# Mutating a Minibinder Against an Archaeal ACT Domain-Containing Protein

The target was an ACT domain-containing protein from Archaea.

Target sequence: MKTVTIVSDDKIGVLADISYILSKAKINIESINADVVSGKGIITLSLSDAEKGKEVLESAGFNVEEINSVVVKLDDKPGELNKVTAALSKEDVSIKNVHMVSKDGKNTVLSLVVDNPRKAAMILKDRLITKESVY

Starting binder sequence: SEELYEAVKELIRLIYEKGKKEPKKVKVKLKSGKEVEVEAPQNKALVYLLNAVIAVLNGDEAAEDYLRILEAIAEYFGNEEIEEALKKVVKAAQ

Structure prediction before any mutation:
């Protein structure tokens, strides 16, 4: 299941805008989670067409992470990233890219581009900001 | 319309603040008369709300079923503010 993640300062306004933007592209939402970390709204969507959804949202000016990112929240402590990478490596999931979404001295939010996003989400489910609900 | 947009924003806020998170199922009678069961946690309520708006803006008849499902979830939440805000969305969608 492909997902897109939006980072925004206004979680509520972004959700309302998203429905209007996706209507023009005739894209339905399959699942949605949203949270606020370090003053940023982190909205993860499963869409009926994630590639087109990312395109239209970016064209509207939203900050959209790469498709198939898994977004995790870590305590801002030494070694927390190593725990994530070890857990993924143990199950043969490769990290293609890591992007810091937010950091505030207590929590770090990372976007991980992986070769198996479904498996990564299962391995890291206790750290996910958002959950896939499509089982 | 601006009325629909503002009503939707208010309902989103209320669902996030006062909706229930447990994944209980509720029964809903669709426009066709068919009964279905849907999961009723607040994130599913948001999915049905936003898809209802998408359907309304596209003139898609599916909007009525999305709104029926959302009404059943709001009743399960049992929160007056959510129910009143939903009535405003339904009125503005007409």
């Amino acid at each position: 299941m492909k997902t897109v993640t939006i980072v925004s300062d206004d979680k509520i306004g972004v959700l309302a805008d998203i429905s209007y933007i996706l209507s023009k592209a005739k894209i339905n939402i399959e699942s949605i989670n949203a949270d606020v970390v370090s003053g940023k709204g982190i909205i993860t969507l499963s869409l009926s067409d994630a590639e087109k959804g990312k395109e239209v949202l970016e064209s509207a000016g939203f900050n959209v992470e790469e498709i198939n990112s898994v977004v995790v929240k870590l305590d801002d402590k030494p070694g927390e990233l190593n725990k994530v990478t070890a857990a993924l490596s143990k199950e043969d999931v490769s990290i293609k890219n890591v992007h810091m979404v937010s950091k505030d001295g207590k929590n770090t939010v990372l976007s991980l581009v992986v070769d198996n996003p479904r498996k990564a989400a299962m391995i890291l489910k206790d750290r996910l900001i958002t959950k896939e609900s499509v089982y | 319309s601006e009325e629909l947009y503002e009503a939707v924003k208010e309902l989103i806020r209320l669902i996030y603040e006062k909706g229930k998170k447990e994944p209980k199922k509720v029964k809903v009678k669709l426009k066709s008369g068919k009964e279905v069961e849907v999961e009723a946690p607040q994130n599913k309520a948001l999915v049905y709300l936003l898809n209802a708006v998408i359907a309304v803006l596209n003139g898609d008849e599916a909007a009525e079923d999305y709104l029926r499902i959302l009404e059943a979830i709001a009743e399960y939440f049992g929160n007056e503010e959510i129910e009143e805000a939903l009535k405003k969305v339904v009125k503005a969608a007409q």

Nothing was measured in the laboratory: every structure was computed, and each effect was judged from the predicted interface.

## Round 1: I54V

I54V seemed to diminish predicted affinity relative to the starting design, which served as the template. Ile54, on the binder's second helix, had packed against target Ser19, Ser23 and Ile29. Valine, one carbon shorter, kept both serines but no longer reached Ile29. Losing the only hydrophobic partner of the three probably accounted for the decline, and the template kept isoleucine.

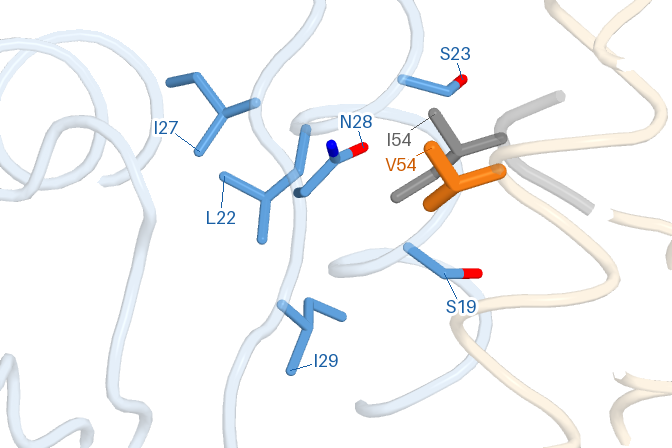
I54V near target Ser19, Ser23 and Ile29, with the old side chain in gray, the new one in orange and target residues in blue. Only one of the repeated predictions is pictured each time, with dashes for its possible hydrogen bonds; the text follows the consensus of the predictions, so the two can differ.

## Round 2: S1I

With S1I in the binder, the complex was predicted to be less stable. Serine and isoleucine alike, in the loop at the binder's N-terminus, only grazed target Tyr20. The contacts did not explain the result, and the mutation was dropped.

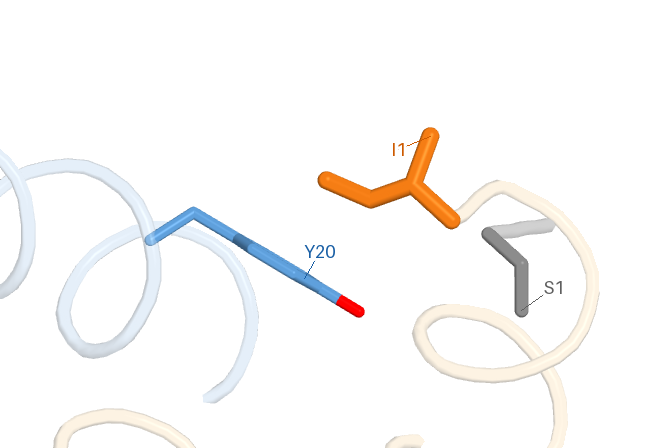
S1I beside target Tyr20.

## Round 3: N43S and L57T

The N43S/L57T mutant was expected to bind far less avidly than the template. On the binder's second helix, Asn43 had brushed target Ile32 and Asn33, while Leu57 had rested against target Tyr20 and Ser23. The mutant could not be placed reliably on the target. A short, polar threonine may have covered the tyrosine ring poorly, but neither mutation was tested alone. Both were discarded.

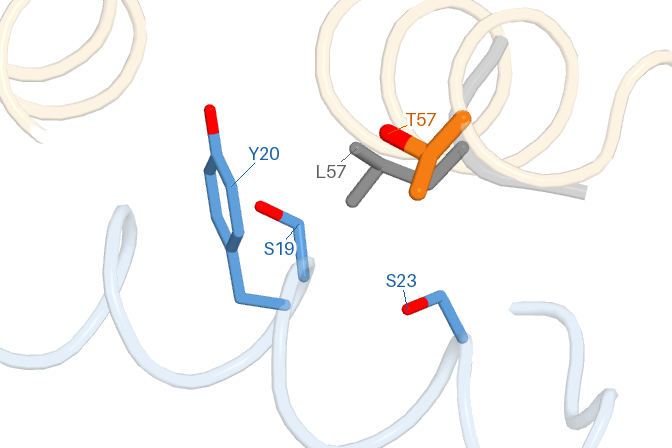
L57T laid onto the template's pose, with target Ser19, Tyr20 and Ser23.

## Round 4: V47I and N51F

Together, V47I and N51F appeared to cut predicted affinity sharply. Binder Val47 had lain against target Ile29 through Ile32, where a loop runs into a strand. One helical turn along, binder Asn51 had packed against target Ile29 and hydrogen-bonded to its backbone. No dependable binding mode emerged for the mutant, which was set aside. Phenylalanine's side chain cannot form that bond, and added bulk at either position may also have interfered.

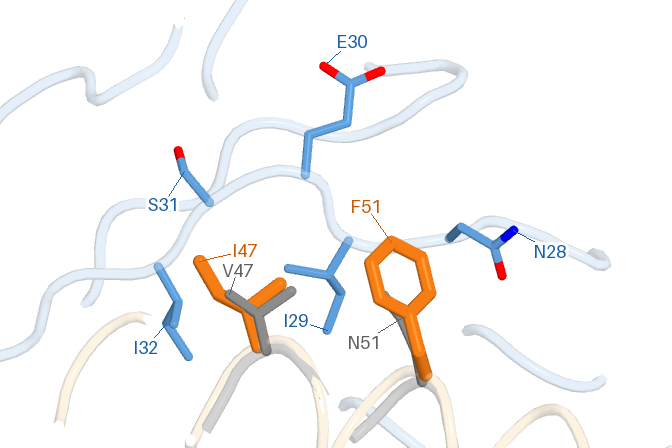
V47I and N51F superimposed on the template's pose, beside target Asn28 through Ile32.

## Round 5: L57F and N58R

Once the binder acquired L57F and N58R, the modelled complex was much less stable. Binder Phe57 retained leucine's contact with target Tyr20 but lost Ser23. Binder Arg58 preserved asparagine's hydrogen bond to the Ser23 backbone, reached target Lys26 and bonded to target Asn28, yet it too stopped packing against Ser23. The new contacts apparently did not replace a close fit around that serine, and the template was unchanged.

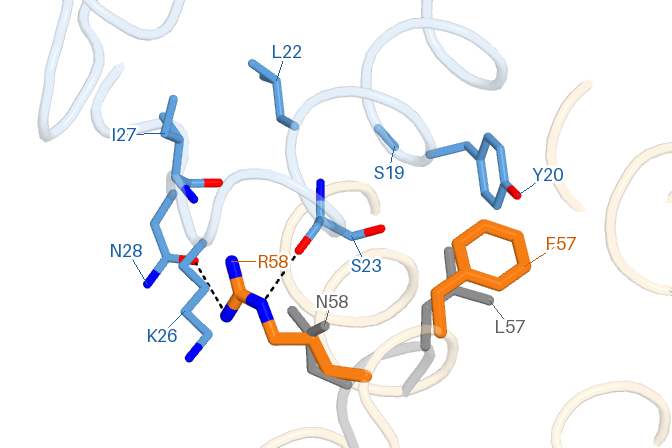
L57F and N58R with target Tyr20, Ser23, Lys26 and Asn28.

## Round 6: N51L

The N51L mutant was predicted to bind much less avidly than the template, and its position on the target was uncertain. Leucine is close to asparagine in size but lacks the amide that can bond to the backbone of target Ile29. This single mutation therefore suggested that binder Asn51 supplied a polar interaction for which hydrophobic packing was no substitute. Asparagine stayed.

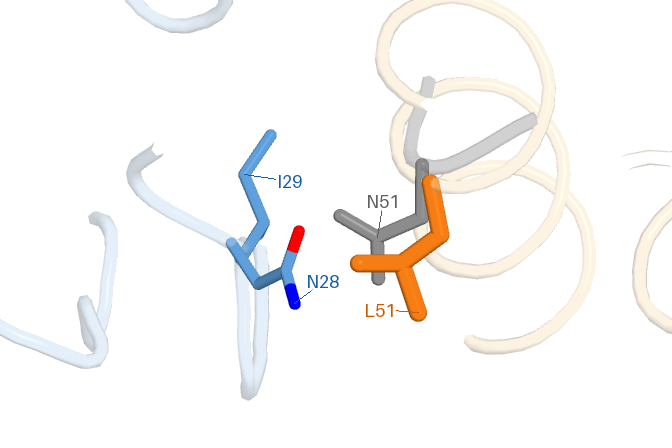
N51L laid onto the template's pose, next to target Asn28 and Ile29.

## Round 7: Y5W

Y5W seemed to diminish computed affinity greatly. Tyr5, on the binder's first helix, had packed against target Ala16, Asp17 and Tyr20, with a hydrogen bond to Asp17 and a backbone-mediated one to Tyr20. The mutant had no well-defined placement and was rejected. Tryptophan's larger ring system may have been unable to fit against this helix while presenting its hydrogen-bond donor to the aspartate.

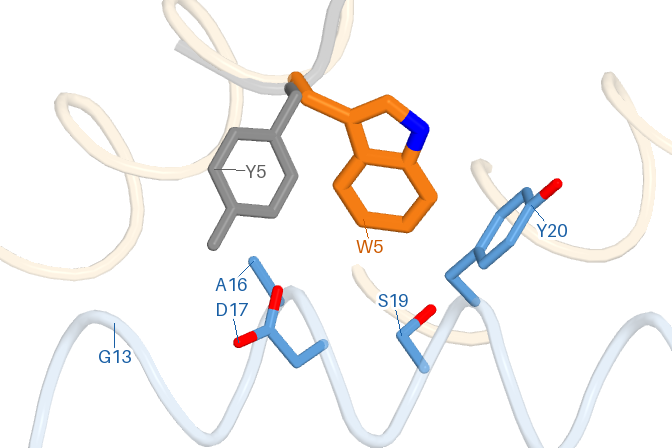
Y5W with target Ala16, Asp17 and Tyr20.

## Round 8: Y5H and Y16D

With Y5H and Y16D in place, the complex was predicted to be more stable. Binder His5 kept tyrosine's hydrogen bonds and its packing against target Ala16 and Tyr20, though it no longer packed against Asp17. Further along the first helix, binder Tyr16 had contacted target Lys11, Ile12 and Leu15 and bonded to the backbone of target Ala34. Asp16 gave up Leu15 and Ala34, stayed against Ile12 and formed a salt bridge with Lys11.

Binder Leu50 also gained contact with target Ile18 and exchanged its packing against target Ser19 for a backbone hydrogen bond. Pairing a carboxylate with the lysine was a plausible source of the gain, but the two mutations' contributions could not be separated. The double mutant became the template.

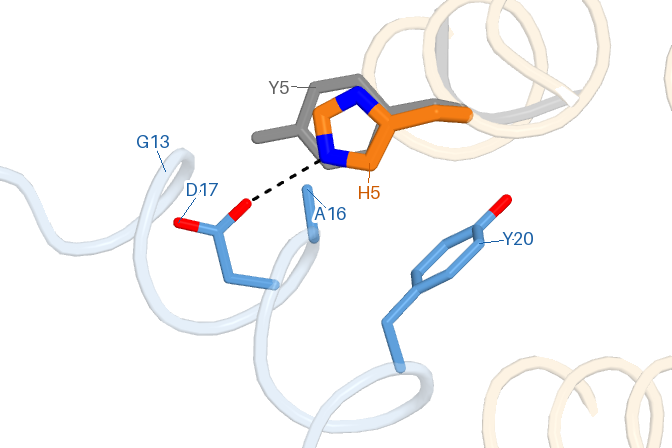
Y5H with target Ala16, Asp17 and Tyr20.

## Round 9: K44R and N51F

The K44R/N51F mutant was expected to bind far less avidly than the new template, and it yielded no trustworthy pose. Binder Lys44 had made no consistent contact with the target, whereas binder Asn51 had bonded to the backbone of target Ile29. Given the result for N51L, losing that amide was the likelier cause. Neither mutation was kept.

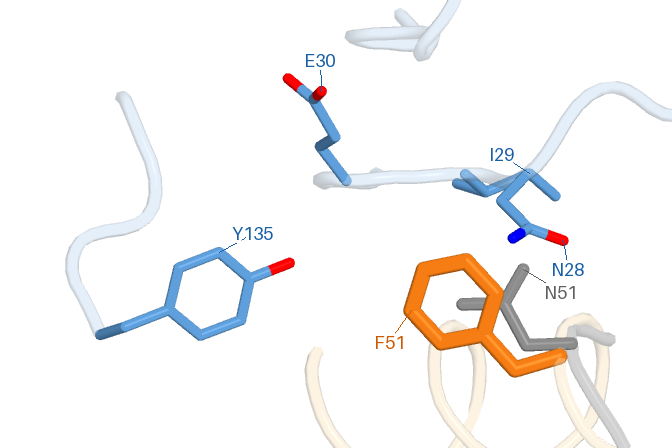
N51F superimposed on the template's pose, with target Asn28, Ile29, Glu30 and Tyr135.

## Round 10: K9F and N58H

K9F with N58H appeared to lower predicted affinity steeply. On the binder's first helix, Phe9 added target Ile12 to lysine's contact with target Ala16. Binder His58 preserved both the packing and the backbone bond at target Ser23 and also reached Lys26. Elsewhere, binder Leu50 lost target Ile18. That loss hinted at a shifted fit, but the contacts did not readily explain so large a decline. The template stood.

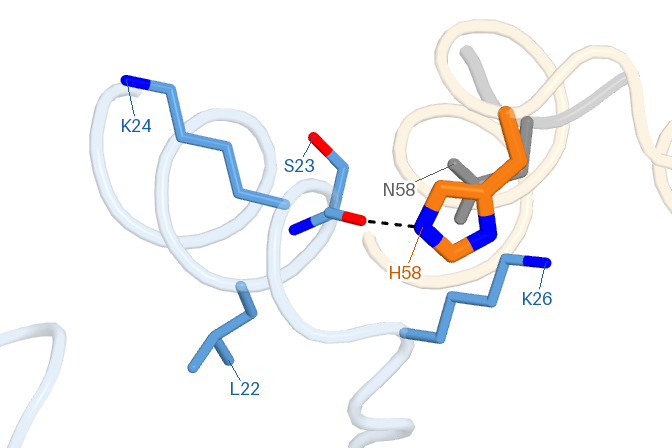
N58H near target Leu22, Ser23, Lys24 and Lys26.

## Round 11: I54T and L57F

When the binder took on I54T and L57F, the computed complex was far less stable. Binder Thr54 bonded to the backbone of target Ser19 and still touched Ser23, but lost isoleucine's packing against Ser19 and Ile29. Binder Phe57 this time kept target Ser23 and lost Tyr20, while binder His5 lost its backbone bond with Tyr20. The new polar contact seemed a poor exchange for hydrophobic packing, and both mutations were dropped.

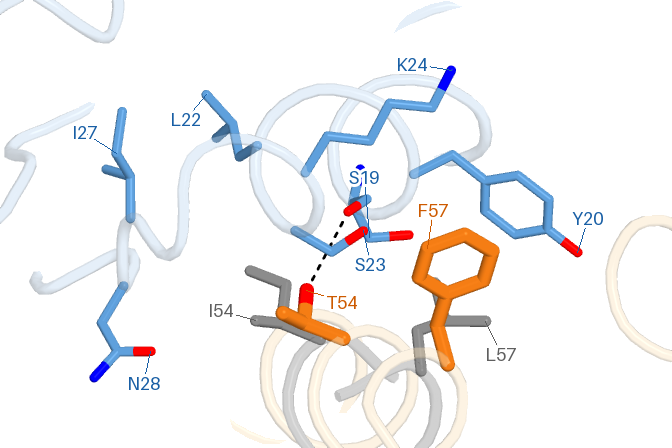
I54T and L57F with target Ser19, Tyr20 and Ser23.

## Round 12: D16Y and N51D

The D16Y/N51D mutant was predicted to bind much less avidly than the template and could not be positioned with confidence. Restoring binder Tyr16 removed the charge that had paired with target Lys11. At binder position 51, aspartate matched asparagine's shape but offered no side-chain donor to the backbone of target Ile29. Either change could have contributed, and neither was carried forward.

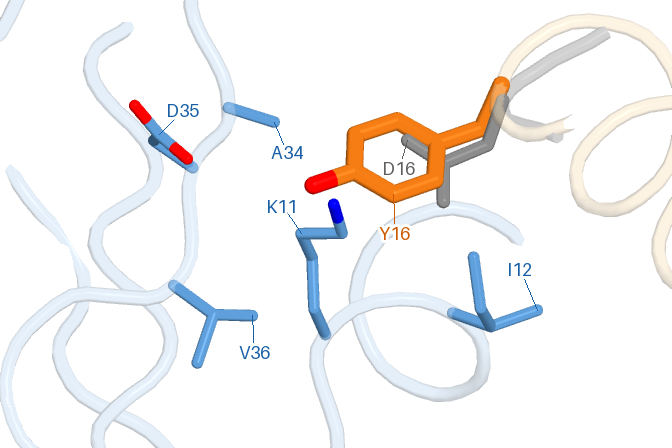
D16Y laid onto the template's pose, with target Lys11, Ile12 and Ala34.

## Round 13: R13I

R13I seemed to enhance predicted affinity. In the template, Arg13 on the binder's first helix had only skimmed target Ile12. Isoleucine packed against that residue, and binder Lys9 gained a contact with it as well. A compact, branched hydrocarbon probably suited this nonpolar partner better than a flexible, charged side chain did. R13I joined Y5H and Y16D in the template.

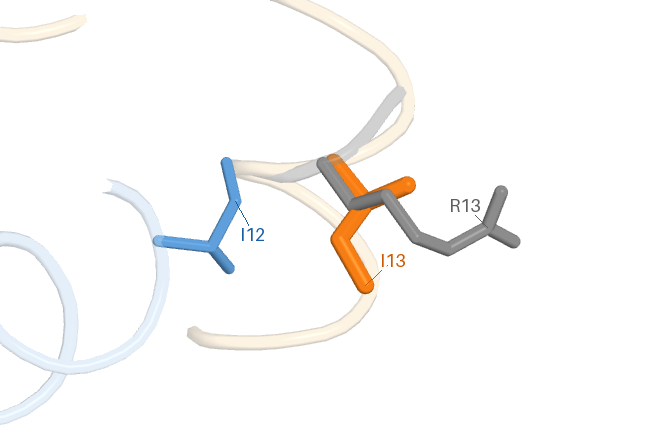
R13I beside target Ile12.

## Round 14: L50F and L57A

With L50F and L57A introduced, the complex was expected to be far less stable, and its geometry was unresolved. Binder Leu50 had nestled among target Ile18, Ile29 and Ile32, between helix and strand. A rigid ring may have crowded that site, while alanine at binder position 57 offered little to cover target Tyr20 and Ser23. Both leucines were retained.

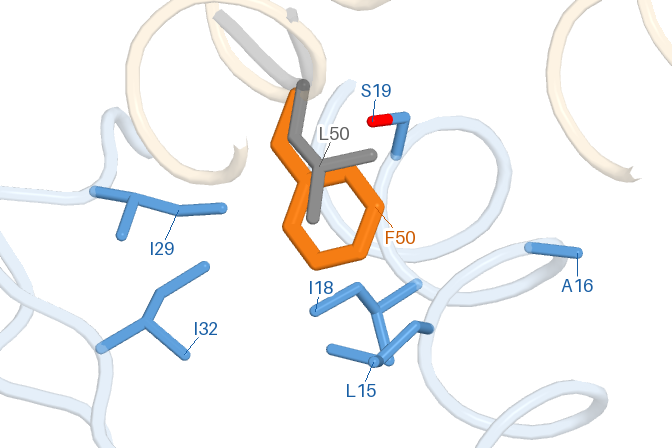
L50F superimposed on the template's pose, among target Leu15, Ile18, Ile29 and Ile32.

## Round 15: I54N and L57K

The I54N/L57K mutant was predicted to bind far less avidly than the template, with no reliable arrangement on the target. Binder Ile54 and Leu57 had together covered target Ser19, Tyr20, Ser23 and Ile29. Burying an amide and a charge there would presumably have carried a desolvation cost, despite the nearby serines. The pair was rejected.

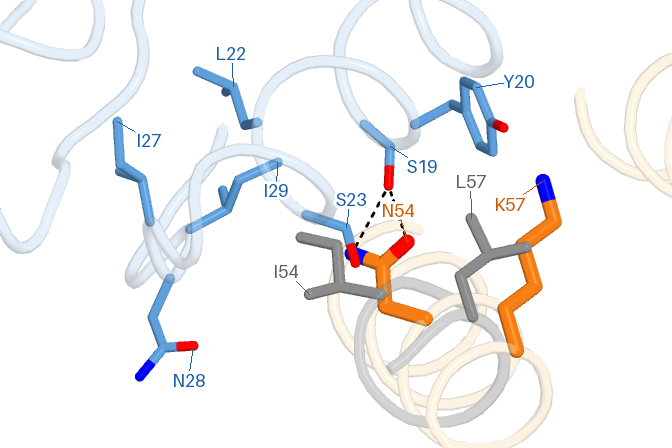
I54N and L57K with target Ser19, Tyr20, Ser23 and Ile29.

## Round 16: H5Y and L50W

H5Y with L50W appeared to reduce modelled affinity severely and left the binding mode in doubt. Tyrosine at binder position 5 had already been accommodated in the starting design, bonding to target Asp17 as histidine did. Suspicion thus fell mainly on binder Trp50, probably too bulky for leucine's place among the target's isoleucines. The template was unchanged.

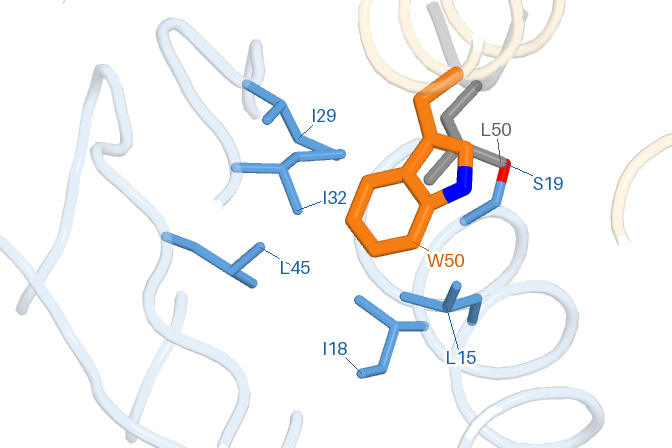
L50W among target Leu15, Ile18, Ile29, Ile32 and Leu45.

## Round 17: L4F and N58Q

After the binder acquired L4F and N58Q, the predicted complex was much less stable. Binder Phe4 packed against target Tyr20, which leucine had scarcely reached. Binder Gln58 kept asparagine's interactions with target Ser23 and added Lys26, and binder Leu50 gained packing against target Leu15 and Ser19. However, binder His5 lost target Ala16, and binder Lys9 and Ile13 both lost target Ile12. The first helix may have been displaced, and neither mutation was adopted.

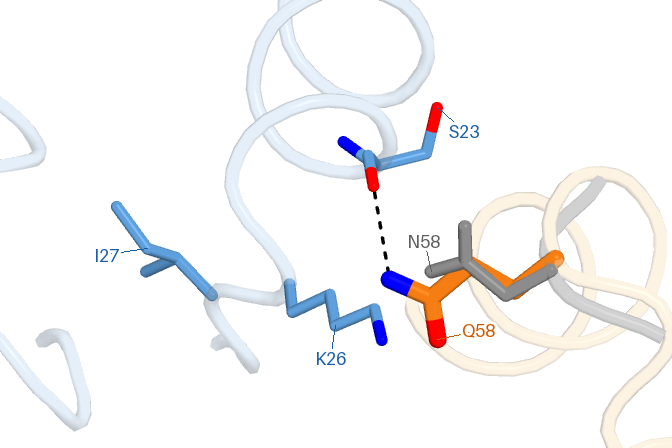
N58Q near target Ser23, Lys26 and Ile27.

## Round 18: V47A and L50Y

The V47A/L50Y mutant was expected to bind much less avidly than the template, and no convincing pose was found. Alanine trimmed the binder side chain that had lain against target Ile29 through Ile32, while tyrosine brought bulk and a hydroxyl to the hydrophobic site of binder Leu50. Either could have disrupted the packing, and both were discarded.

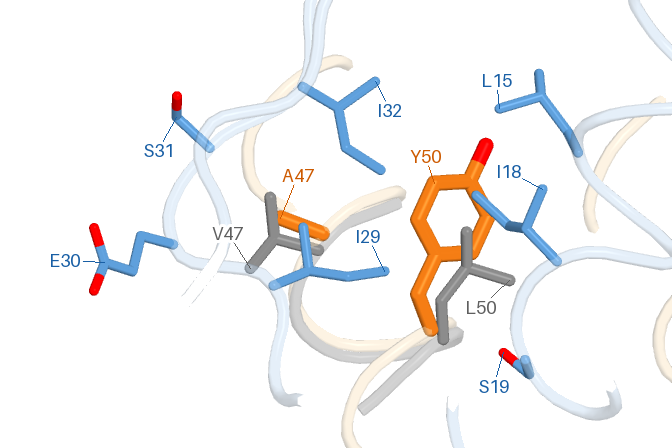
V47A and L50Y laid onto the template's pose, with target Ile18 and Ile29 through Ile32.

## The resulting design

The best design was the template from round 13, carrying Y5H, R13I and Y16D. It was predicted to bind far better than the starting design, and its interface was modelled with confidence.

Final binder sequence: SEELHEAVKELIILIDEKGKKEPKKVKVKLKSGKEVEVEAPQNKALVYLLNAVIAVLNGDEAAEDYLRILEAIAEYFGNEEIEEALKKVVKAAQ

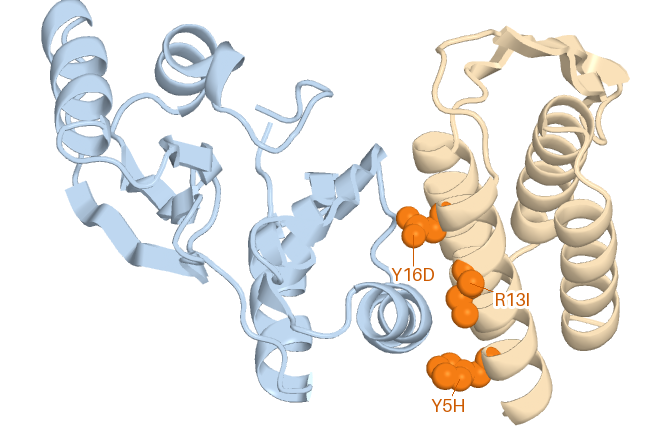
The whole final complex, with the target in pale blue, the binder in pale orange and the Y5H, R13I and Y16D side chains as orange spheres.

## What the predictions favored

On the binder's first helix, the predictions favored nonpolar packing around target Ile12, supplied by binder Ile12, Ile13 and probably the aliphatic part of Lys9. Polar contacts flanked this patch: binder His5 bonded to target Asp17, and binder Asp16 paired with target Lys11. Only Ile13 was shown to help by itself, since histidine and aspartate were favored as a pair.

On the second helix, the preferred side chains were aliphatic ones of moderate size: Val47 against the target's strand, Leu50 among its isoleucines, and Val53, Ile54 and Leu57 along its helix. Binder Asn43, Asn51 and Asn58 bonded to the target backbone at Ile32, Ile29 and Ser23, respectively, with Asn43 also bonding to target Glu132. The evidence for keeping asparagine was strongest at position 51.

The predictions argued against replacing binder Asn51, shortening Ile54, or placing tryptophan at position 5 or isoleucine at position 1. Aromatic rings at 50, substitutes for Leu57 and larger residues at 58 also fared poorly, though only in double mutants. Extra contacts at the rim were no guarantee of higher predicted affinity when packing was lost elsewhere.